A glutamate in a short loop between two helices is the landmark of the site considered here, on a HigA family addiction module antidote protein from Alphaproteobacteria. The binder is a nanobody of 126 residues.

Target sequence: MSMAKPSRPGEMIKNMLDELEITVTAAAKALKVARQTLNNLLNNEGASISPEMALRLEVVLGSTAGNWLRMQANYDEFSIRKNAGKIQKGLKKIDSEAA

Starting nanobody: EVQLVESGGGLVQPGGSLRLSCAASGRTDSIRMMAWFRQAPGQEREFVAGIITKFGISLYADSVRGRFTNSRDNSKNTLYLQMNSLRAEDTAVYYCAALVKRGRINDNLLEAFAYWGQGTLVTVSS

Here is the predicted structure of the unmutated complex.
């Protein structure tokens, strides 16, 4: 049971690079992406990982592609819950017997 | 100031399993990553599997992903490598290694490992 804000994948990657003392340039080279692409992922809170990036991360930084994608999904859900009232307003459960 | 001792090597048939252990002692609180490397005769030492201790995240070489599983016990002093579906090409001396904070980043993570065990031999032979 957790009430805490889930980590954004870009933030987790940044923390891992800092812990291992790997530069953004070296990480981008290992991931075979442009440095600018990686830097955007690390620093832009709107940036998300793709399935392809998740597979690259699995090889280069570890975990599994699935775990990276689940981290992204958890973050997205937490973020959108702030707007649940507006988005869900007026929506109704489908009633199969409404005839 | 970190000592690493491997155990669990041996002779096994193809398709078999083996579990390696690496006991760490000394300044173990300084370890940032623990890893397994291996070296076959006439080959360079290669990365097999590792765990980033702060995050508990495992990494694997492509050649072992899905077959080998890295883990640590609750005390954080022992690293295990469960090796399943073993193949002849897995034959090597397996080394435990530890990365501790040294200040400077280089381009080759392998060169950052300061402490090494003596190795344990794994032979996969039909």
């Amino acid at each position: 049971m957790s009430m805490a804000k889930p980590s954004r994948p870009g933030e987790m990657i940044k923390n891992m690079l800092d812990e291992l003392e790997i530069t953004v340039t070296a990480a981008a080279k290992a991931l075979k992406v442009a440095r600018q692409t990686l830097n955007n992922l690390l620093n832009n809170e709107g940036a998300s990982i793709s399935p392809e990036m998740a597979l690259r991360l699995e090889v280069v930084l570890g975990s599994t592609a699935g775990n990276w994608l689940r981290m992204q999904a958890n973050y997205d859900e937490f973020s959108i819950r702030k707007n649940a009232g507006k988005i869900q307003k007026g929506l109704k459960k489908i009633d199969s017997e409404a005839a | 100031e970190v000592q690493l001792v491997e155990s669990g090597g041996g002779l096994v048939q193809p398709g078999g399993s083996l579990r390696l252990s690496c006991a760490a002692s000394g300044r173990t609180d300084s370890i940032r990553m623990m890893a397994w490397f291996r070296q076959a005769p006439g080959q360079e030492r290669e990365f097999v599997a590792g765990i980033i201790t702060k995050f508990g995240i495992s990494l694997y070489a492509d050649s072992v992903r899905g077959r080998f599983t890295n883990s640590r016990d609750n005390s954080k002093n022992t690293l295990y490598l469960q090796m399943n579906s073993l193949r002849a090409e897995d034959t090597a001396v397996y080394y435990c290694a530890a990365l501790v904070k040294r200040g400077r980043i280089n381009d080759n993570l392998l060169e950052a490992f300061a402490y090494w065990g003596q190795g344990t031999l794994v032979t996969v032979s039909s």

Numbering runs sequentially along each chain, without an antibody scheme. However plausible, the structures and binding effects are all computed, not measured. Each round makes substitutions in the template, the best nanobody so far.

Round 1 makes F55->I in CDR2. The starting design has no reliable pose, so the contacts of F55 are unknown. Does the variant lose or gain affinity?

Prediction: It loses affinity. It also lacks a reliable pose, leaving no contacts to explain why. The starting design remains the template.

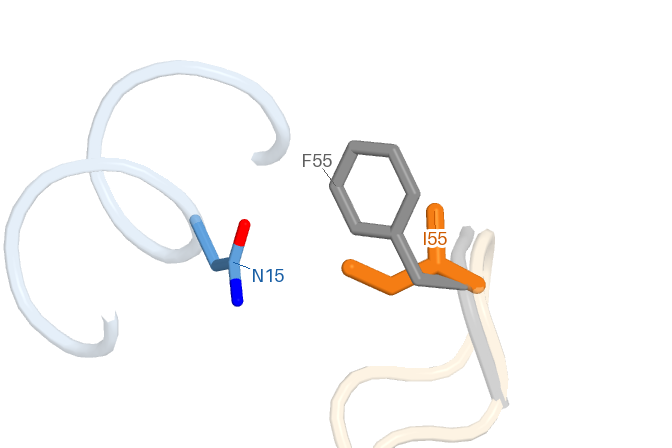
F55->I near target N15, with the old binder laid onto the new pose, the old side chain gray, the new one orange and the target blue. Dashes in these pictures mark polar contacts in a single prediction; only those that persist from model to model count as bonds in the text.

Round 2 combines L99->I, I105->P and L109->Y in CDR3, again with no known contacts beforehand. How does binding compare with the template?

Prediction: It binds far better and becomes the template. A definite pose emerges: I99 grazes target L20, P105 rests on target T23, and Y109 lies against target I22 while hydrogen-bonding to the backbone of target V60. Proline may stiffen the loop while tyrosine anchors it, but their contributions cannot be separated.

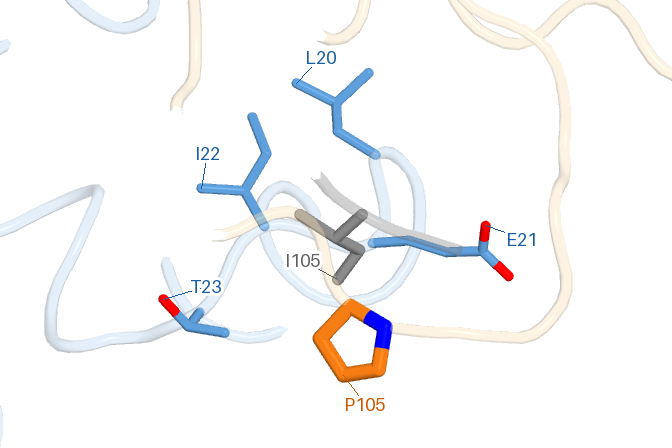
I105->P beside target L20, E21, I22 and T23.

Round 3 makes F55->S. In this template, F55 covers M12, N15, M16 and E19 on a target helix. How would you characterise the outcome?

Prediction: Greatly impaired binding, with no reliable pose. Serine is probably too small and polar to cover the two methionines, and F55 stays.

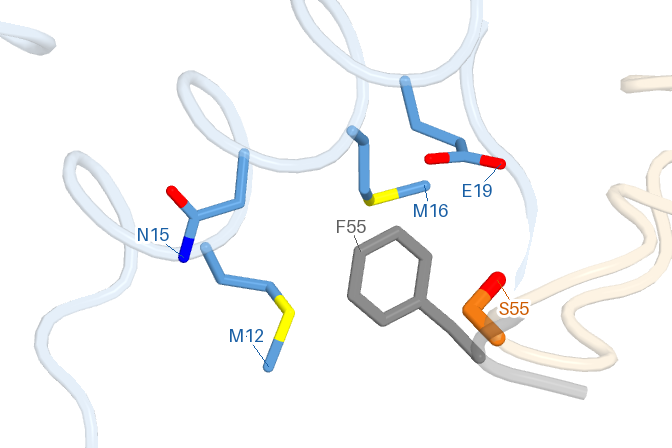
F55->S beside target M12, N15, M16 and E19.

Round 4 combines L59->F, R104->S and Y109->R. L59 lies against target L61 and G62, R104 grazes target E21, and Y109 engages target I22 and V60. Is the set beneficial, detrimental or neutral?

Prediction: Strongly detrimental, and the template stands. The variant cannot be placed with confidence. Putting a charge against nonpolar target residues is one plausible cause, though the other substitutions may contribute.

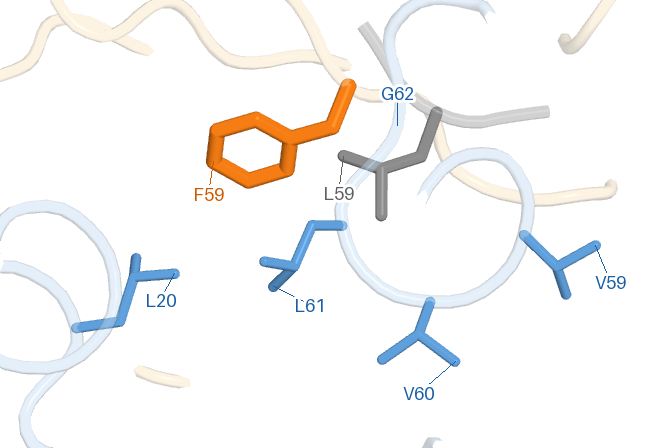
L59->F with target L20, V59, V60, L61 and G62.

Round 5 brings I99->L, R104->T and N106->F. I99 and R104 lightly touch target L20 and E21 respectively, while N106 pairs its backbone with those of target E21 and T23. Gain, loss or neutral?

Prediction: A large loss, so none is kept. The pose becomes uncertain. A bulky ring at 106 might disturb the backbone pairing, but it is not tested alone.

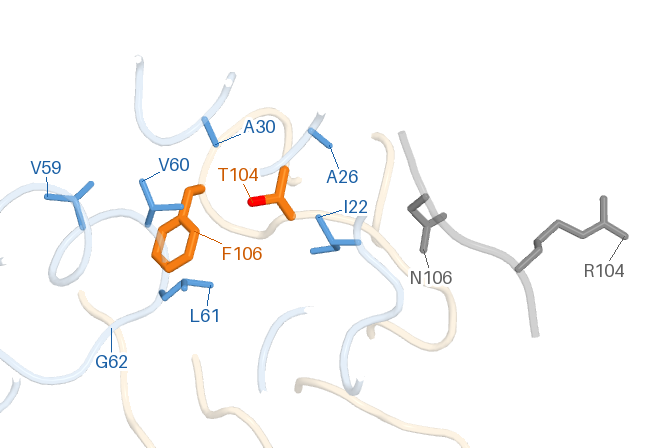
N106->F and R104->T laid onto the earlier pose, with target residues including I22, A26, A30 and V60.

Round 6 makes K54->H, V100->H and R102->A. K54 rests on target E19, V100 brushes target E21, and the backbone of R102 hydrogen-bonds to that same E21. Does affinity rise or fall?

Prediction: It falls sharply, no dependable pose remains, and the set is dropped. Removing two positive side chains near two target glutamates may weaken electrostatic attraction.

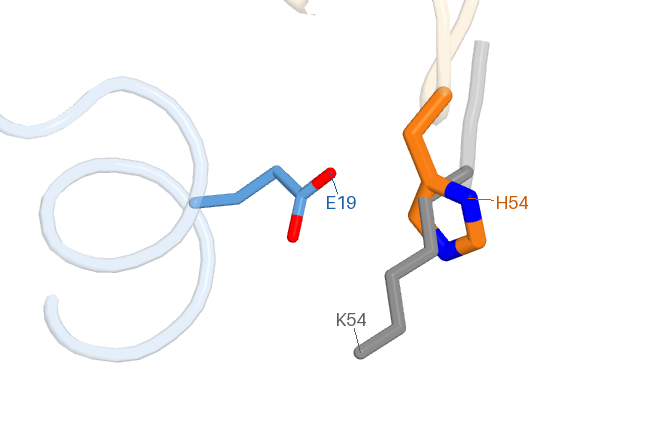
K54->H beside target E19.

Round 7 makes G103->D, at a glycine whose backbone hydrogen-bonds to target E21. How does the variant compare with the template?

Prediction: It binds worse, so glycine stays. The backbone bond survives, and binder K101 gains a salt bridge to target E21, but D103 puts a negative charge close to that glutamate. Repulsion probably outweighs the new bridge.

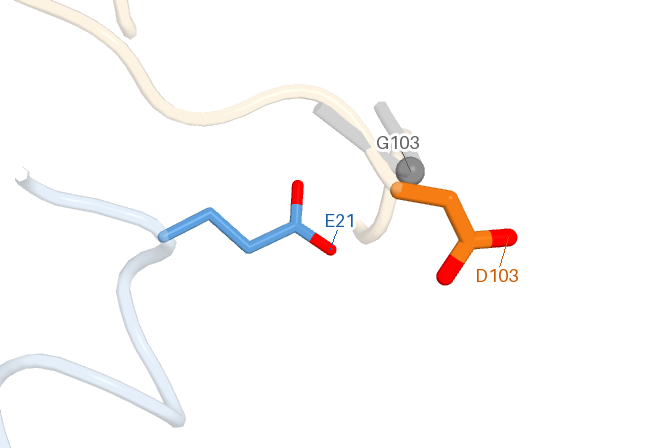
G103->D beside target E21.

Round 8 makes D107->G. The aspartate only skims target T23 and A26. How would you describe the effect on binding?

Prediction: Severely impaired binding, and D107 stays. No reliable pose is found, which such light contacts do not explain. Glycine may leave CDR3 too flexible.

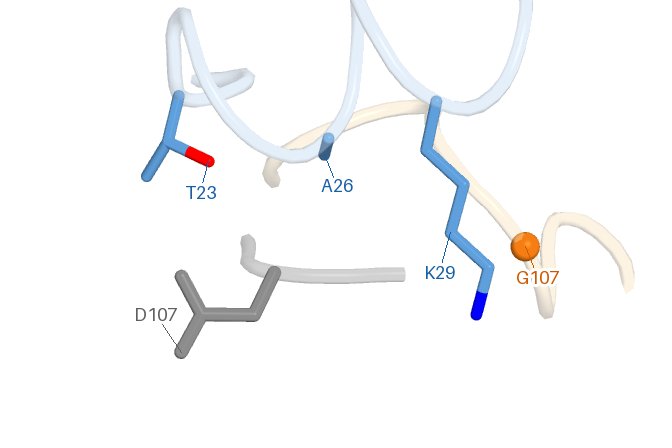
D107->G laid onto the earlier pose, with target T23, A26 and K29.

Round 9 makes N106->V. Besides pairing backbones with target E21 and T23, the asparagine hydrogen-bonds through its side chain to the E21 backbone. Beneficial, detrimental or neutral?

Prediction: Beneficial, and V106 enters the template. The side-chain bond goes, but the pairing persists and the V106 backbone adds a bond to target T23. Binder R102 gains hydrogen bonds to the backbone of target L20 and E21, and binder P105 settles against E21. Beta-branched valine favors an extended backbone, which may suit this strand-like pairing.

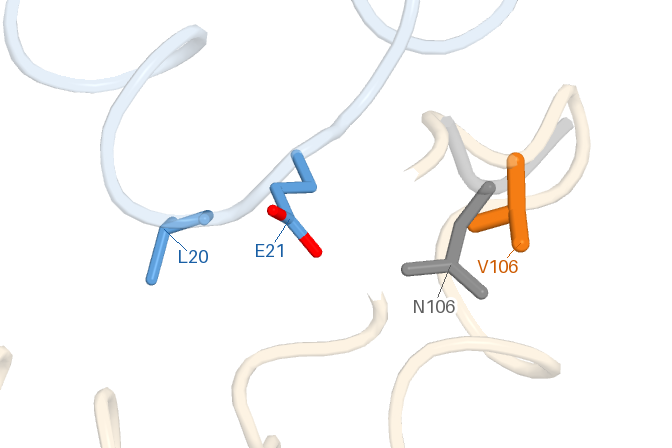
N106->V with target L20 and E21.

Round 10 combines F55->Y, R104->Y and N108->D. F55 covers target M12, N15, M16 and E19, while R104 and N108 just reach target E21 and A26 respectively. Is this a gain, a loss or neutral?

Prediction: A gain, and all three carry forward. D108 forms a salt bridge with target K29, Y55 covers target M12, M16 and E19, and Y104 remains peripheral. Binder I99 closes on target L20, while binder I57 leaves target M16. The new charge pair is a plausible reason, though it is not isolated.

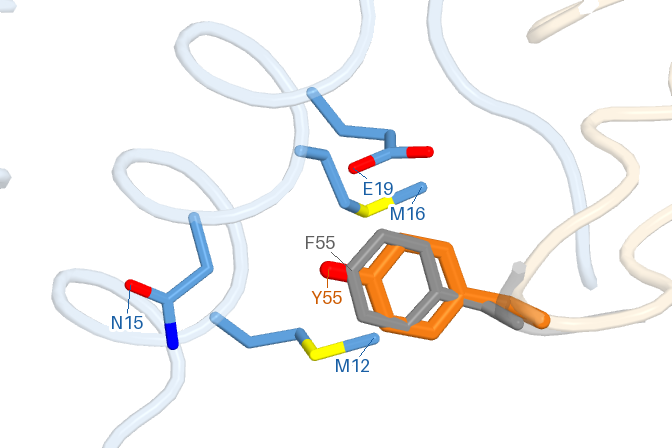
F55->Y beside target M12, N15, M16 and E19.

Round 11 brings K101->T, D107->Y and Y109->M. K101 grazes target E21, and D107 now hydrogen-bonds to target T23. Y109 sits against target L20, I22 and V60, bonding to the V60 backbone. Is affinity lost or gained?

Prediction: Affinity is lost, and the template stands. T101 still grazes target E21, Y107 rests on target T23, and M109 meets target I22, A30 and V60. Binder P105 loses some packing. Both replaced hydrogen bonds are gone, suggesting that nonpolar contact does not make up for them.

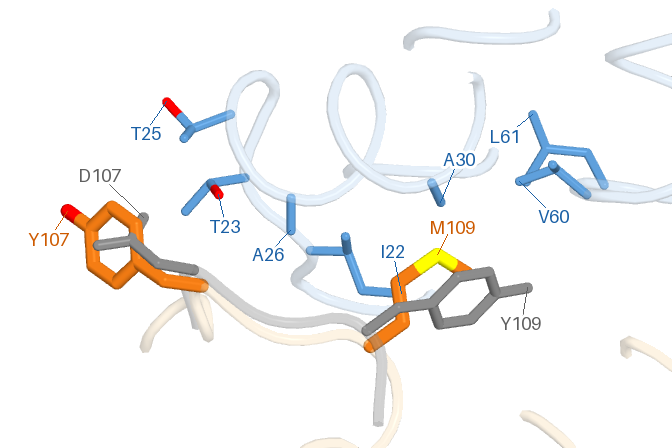
Y109->M and D107->Y with target residues including I22, T23, A30 and V60.

Round 12 makes L59->M, Y104->N and Y109->S. L59 lies along target V60, L61 and G62, Y104 brushes target E21, and Y109 spans target L20, I22 and V60. How does binding compare?

Prediction: It binds far worse than the template, without a trustworthy pose, and is discarded. Serine probably cannot fill the tyrosine's space or reach its hydrogen-bond partner, although the other substitutions may matter too.

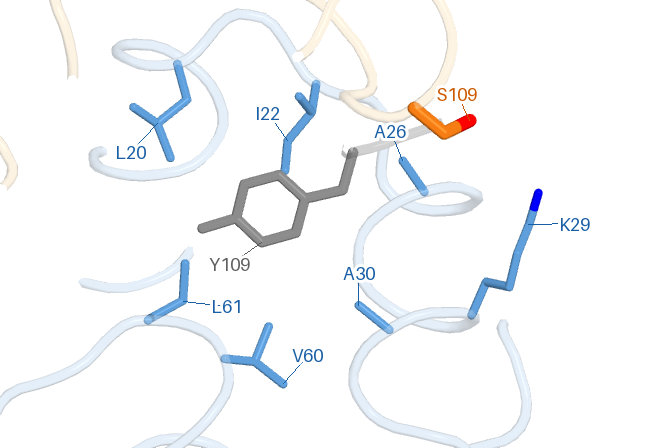
Y109->S laid onto the earlier pose, with target residues including L20, I22 and V60.

Round 13 makes I52->Y in CDR2, where isoleucine rests against target L20. How would you characterise the result?

Prediction: Impaired binding, so I52 stays. Y52 contacts target M16 and L20 and hydrogen-bonds to the backbone of target L61, while binder I57 and R102 also gain contacts. However, binder P105 no longer packs against target E21 and I22, nor binder Y109 against target L20. The larger ring may win local contacts at the cost of CDR3's fit.

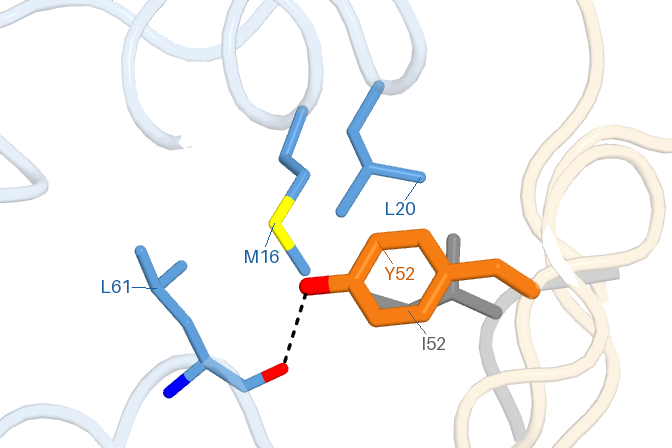
I52->Y beside target M16, L20 and L61.

Round 14 combines Y55->S, K101->Y and Y109->W. Y55 covers target M12, M16 and E19, K101 skims target E21, and Y109 engages target L20, I22 and V60. Which label fits: beneficial, detrimental or neutral?

Prediction: Strongly detrimental, and nothing is kept. Y101 lies against target E21, but S55 has no lasting contact, and W109 retains only target I22, without the hydrogen bond. Both aromatic anchors appear weakened, consistent at position 55 with round 3.

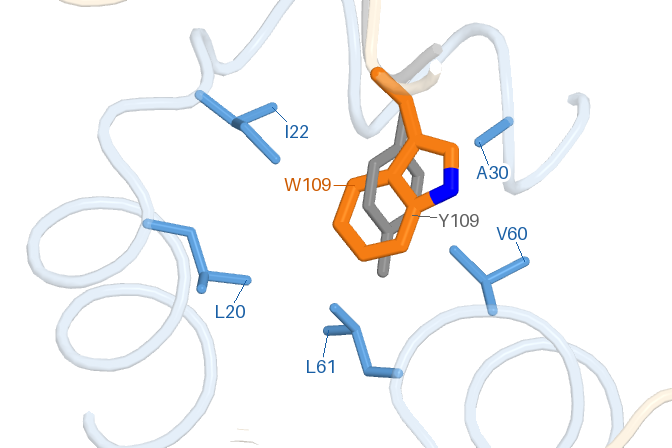
Y109->W with target L20, I22, A30, V60 and L61.

Round 15 makes R32->S, S58->A and R102->G. R32 in CDR1 forms a salt bridge with target E19, S58 pairs backbones with target S63, and R102 both touches and hydrogen-bonds to target E21. Gain, loss or neutral?

Prediction: A large loss, leaving the template unchanged. A58 and G102 keep their backbone bonds, and S32 hydrogen-bonds to the backbone of target E19. Binder K101 takes over the E19 salt bridge, but binder Y55 and P105 lose packing. The arginines probably supply shape as well as charge.

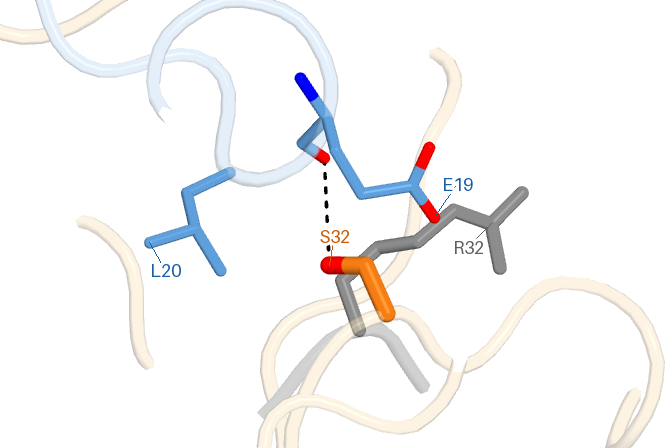
R32->S beside target E19 and L20.

Round 16 brings I57->K, I99->F and P105->R. I57 lies against target G62 and S63, I99 against target L20, and P105 along target E21, I22 and T23. Does the variant lose or gain affinity?

Prediction: It loses a great deal of affinity and has no reliable pose. Long charged chains and a bulky ring probably fit poorly where compact nonpolar residues sit, though no single cause is isolated.

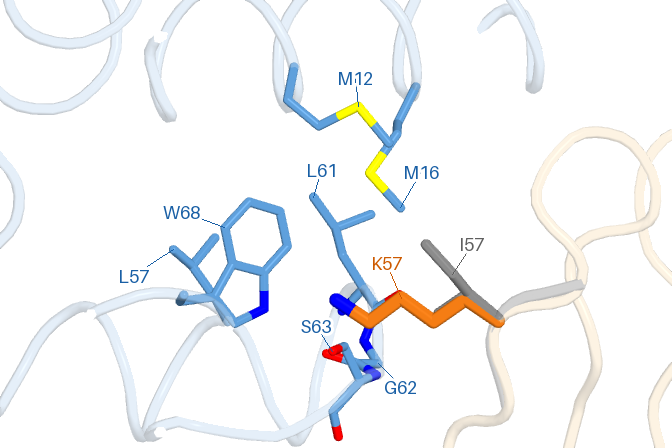
I57->K laid onto the earlier pose, with target residues including M16, G62, S63 and W68.

The best design overall is the template from round 10, predicted to bind far better than the start and with a confidently modelled interface. It carries F55->Y, L99->I, R104->Y, I105->P, N106->V, N108->D and L109->Y.

Final nanobody: EVQLVESGGGLVQPGGSLRLSCAASGRTDSIRMMAWFRQAPGQEREFVAGIITKYGISLYADSVRGRFTNSRDNSKNTLYLQMNSLRAEDTAVYYCAAIVKRGYPVDDYLEAFAYWGQGTLVTVSS

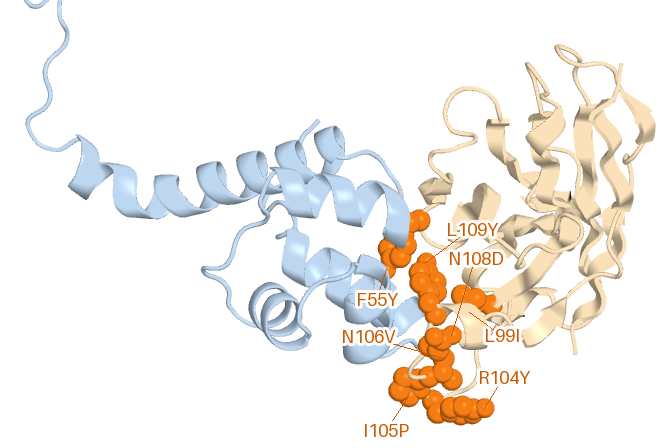
The final complex, with the target pale blue, the binder pale orange and side chains that differ from the start as orange spheres.

The predictions favor a CDR3 that runs backbone to backbone along target E21 to T23, with proline at 105, valine at 106 and aspartate at 107. They favor tyrosine at binder 109, covering target L20, I22 and V60 and bonding to the V60 backbone, and an aromatic ring at binder 55 over target M12 and M16. Aliphatic side chains suit binder 52 and 99 around target L20, and binder 57 and 59 along target V60 to S63. In the model, charges are complementary: binder R32, R102 and framework R65 meet target E19, E21 and E58 respectively, and binder D108 meets target K29. Many of these preferences rest on grouped substitutions, and R65 is never varied.

The predictions disfavor a negative charge beside target E21, glycine at binder 107, a small polar residue in place of either aromatic anchor, and extra bulk at binder 52, even when it adds contacts.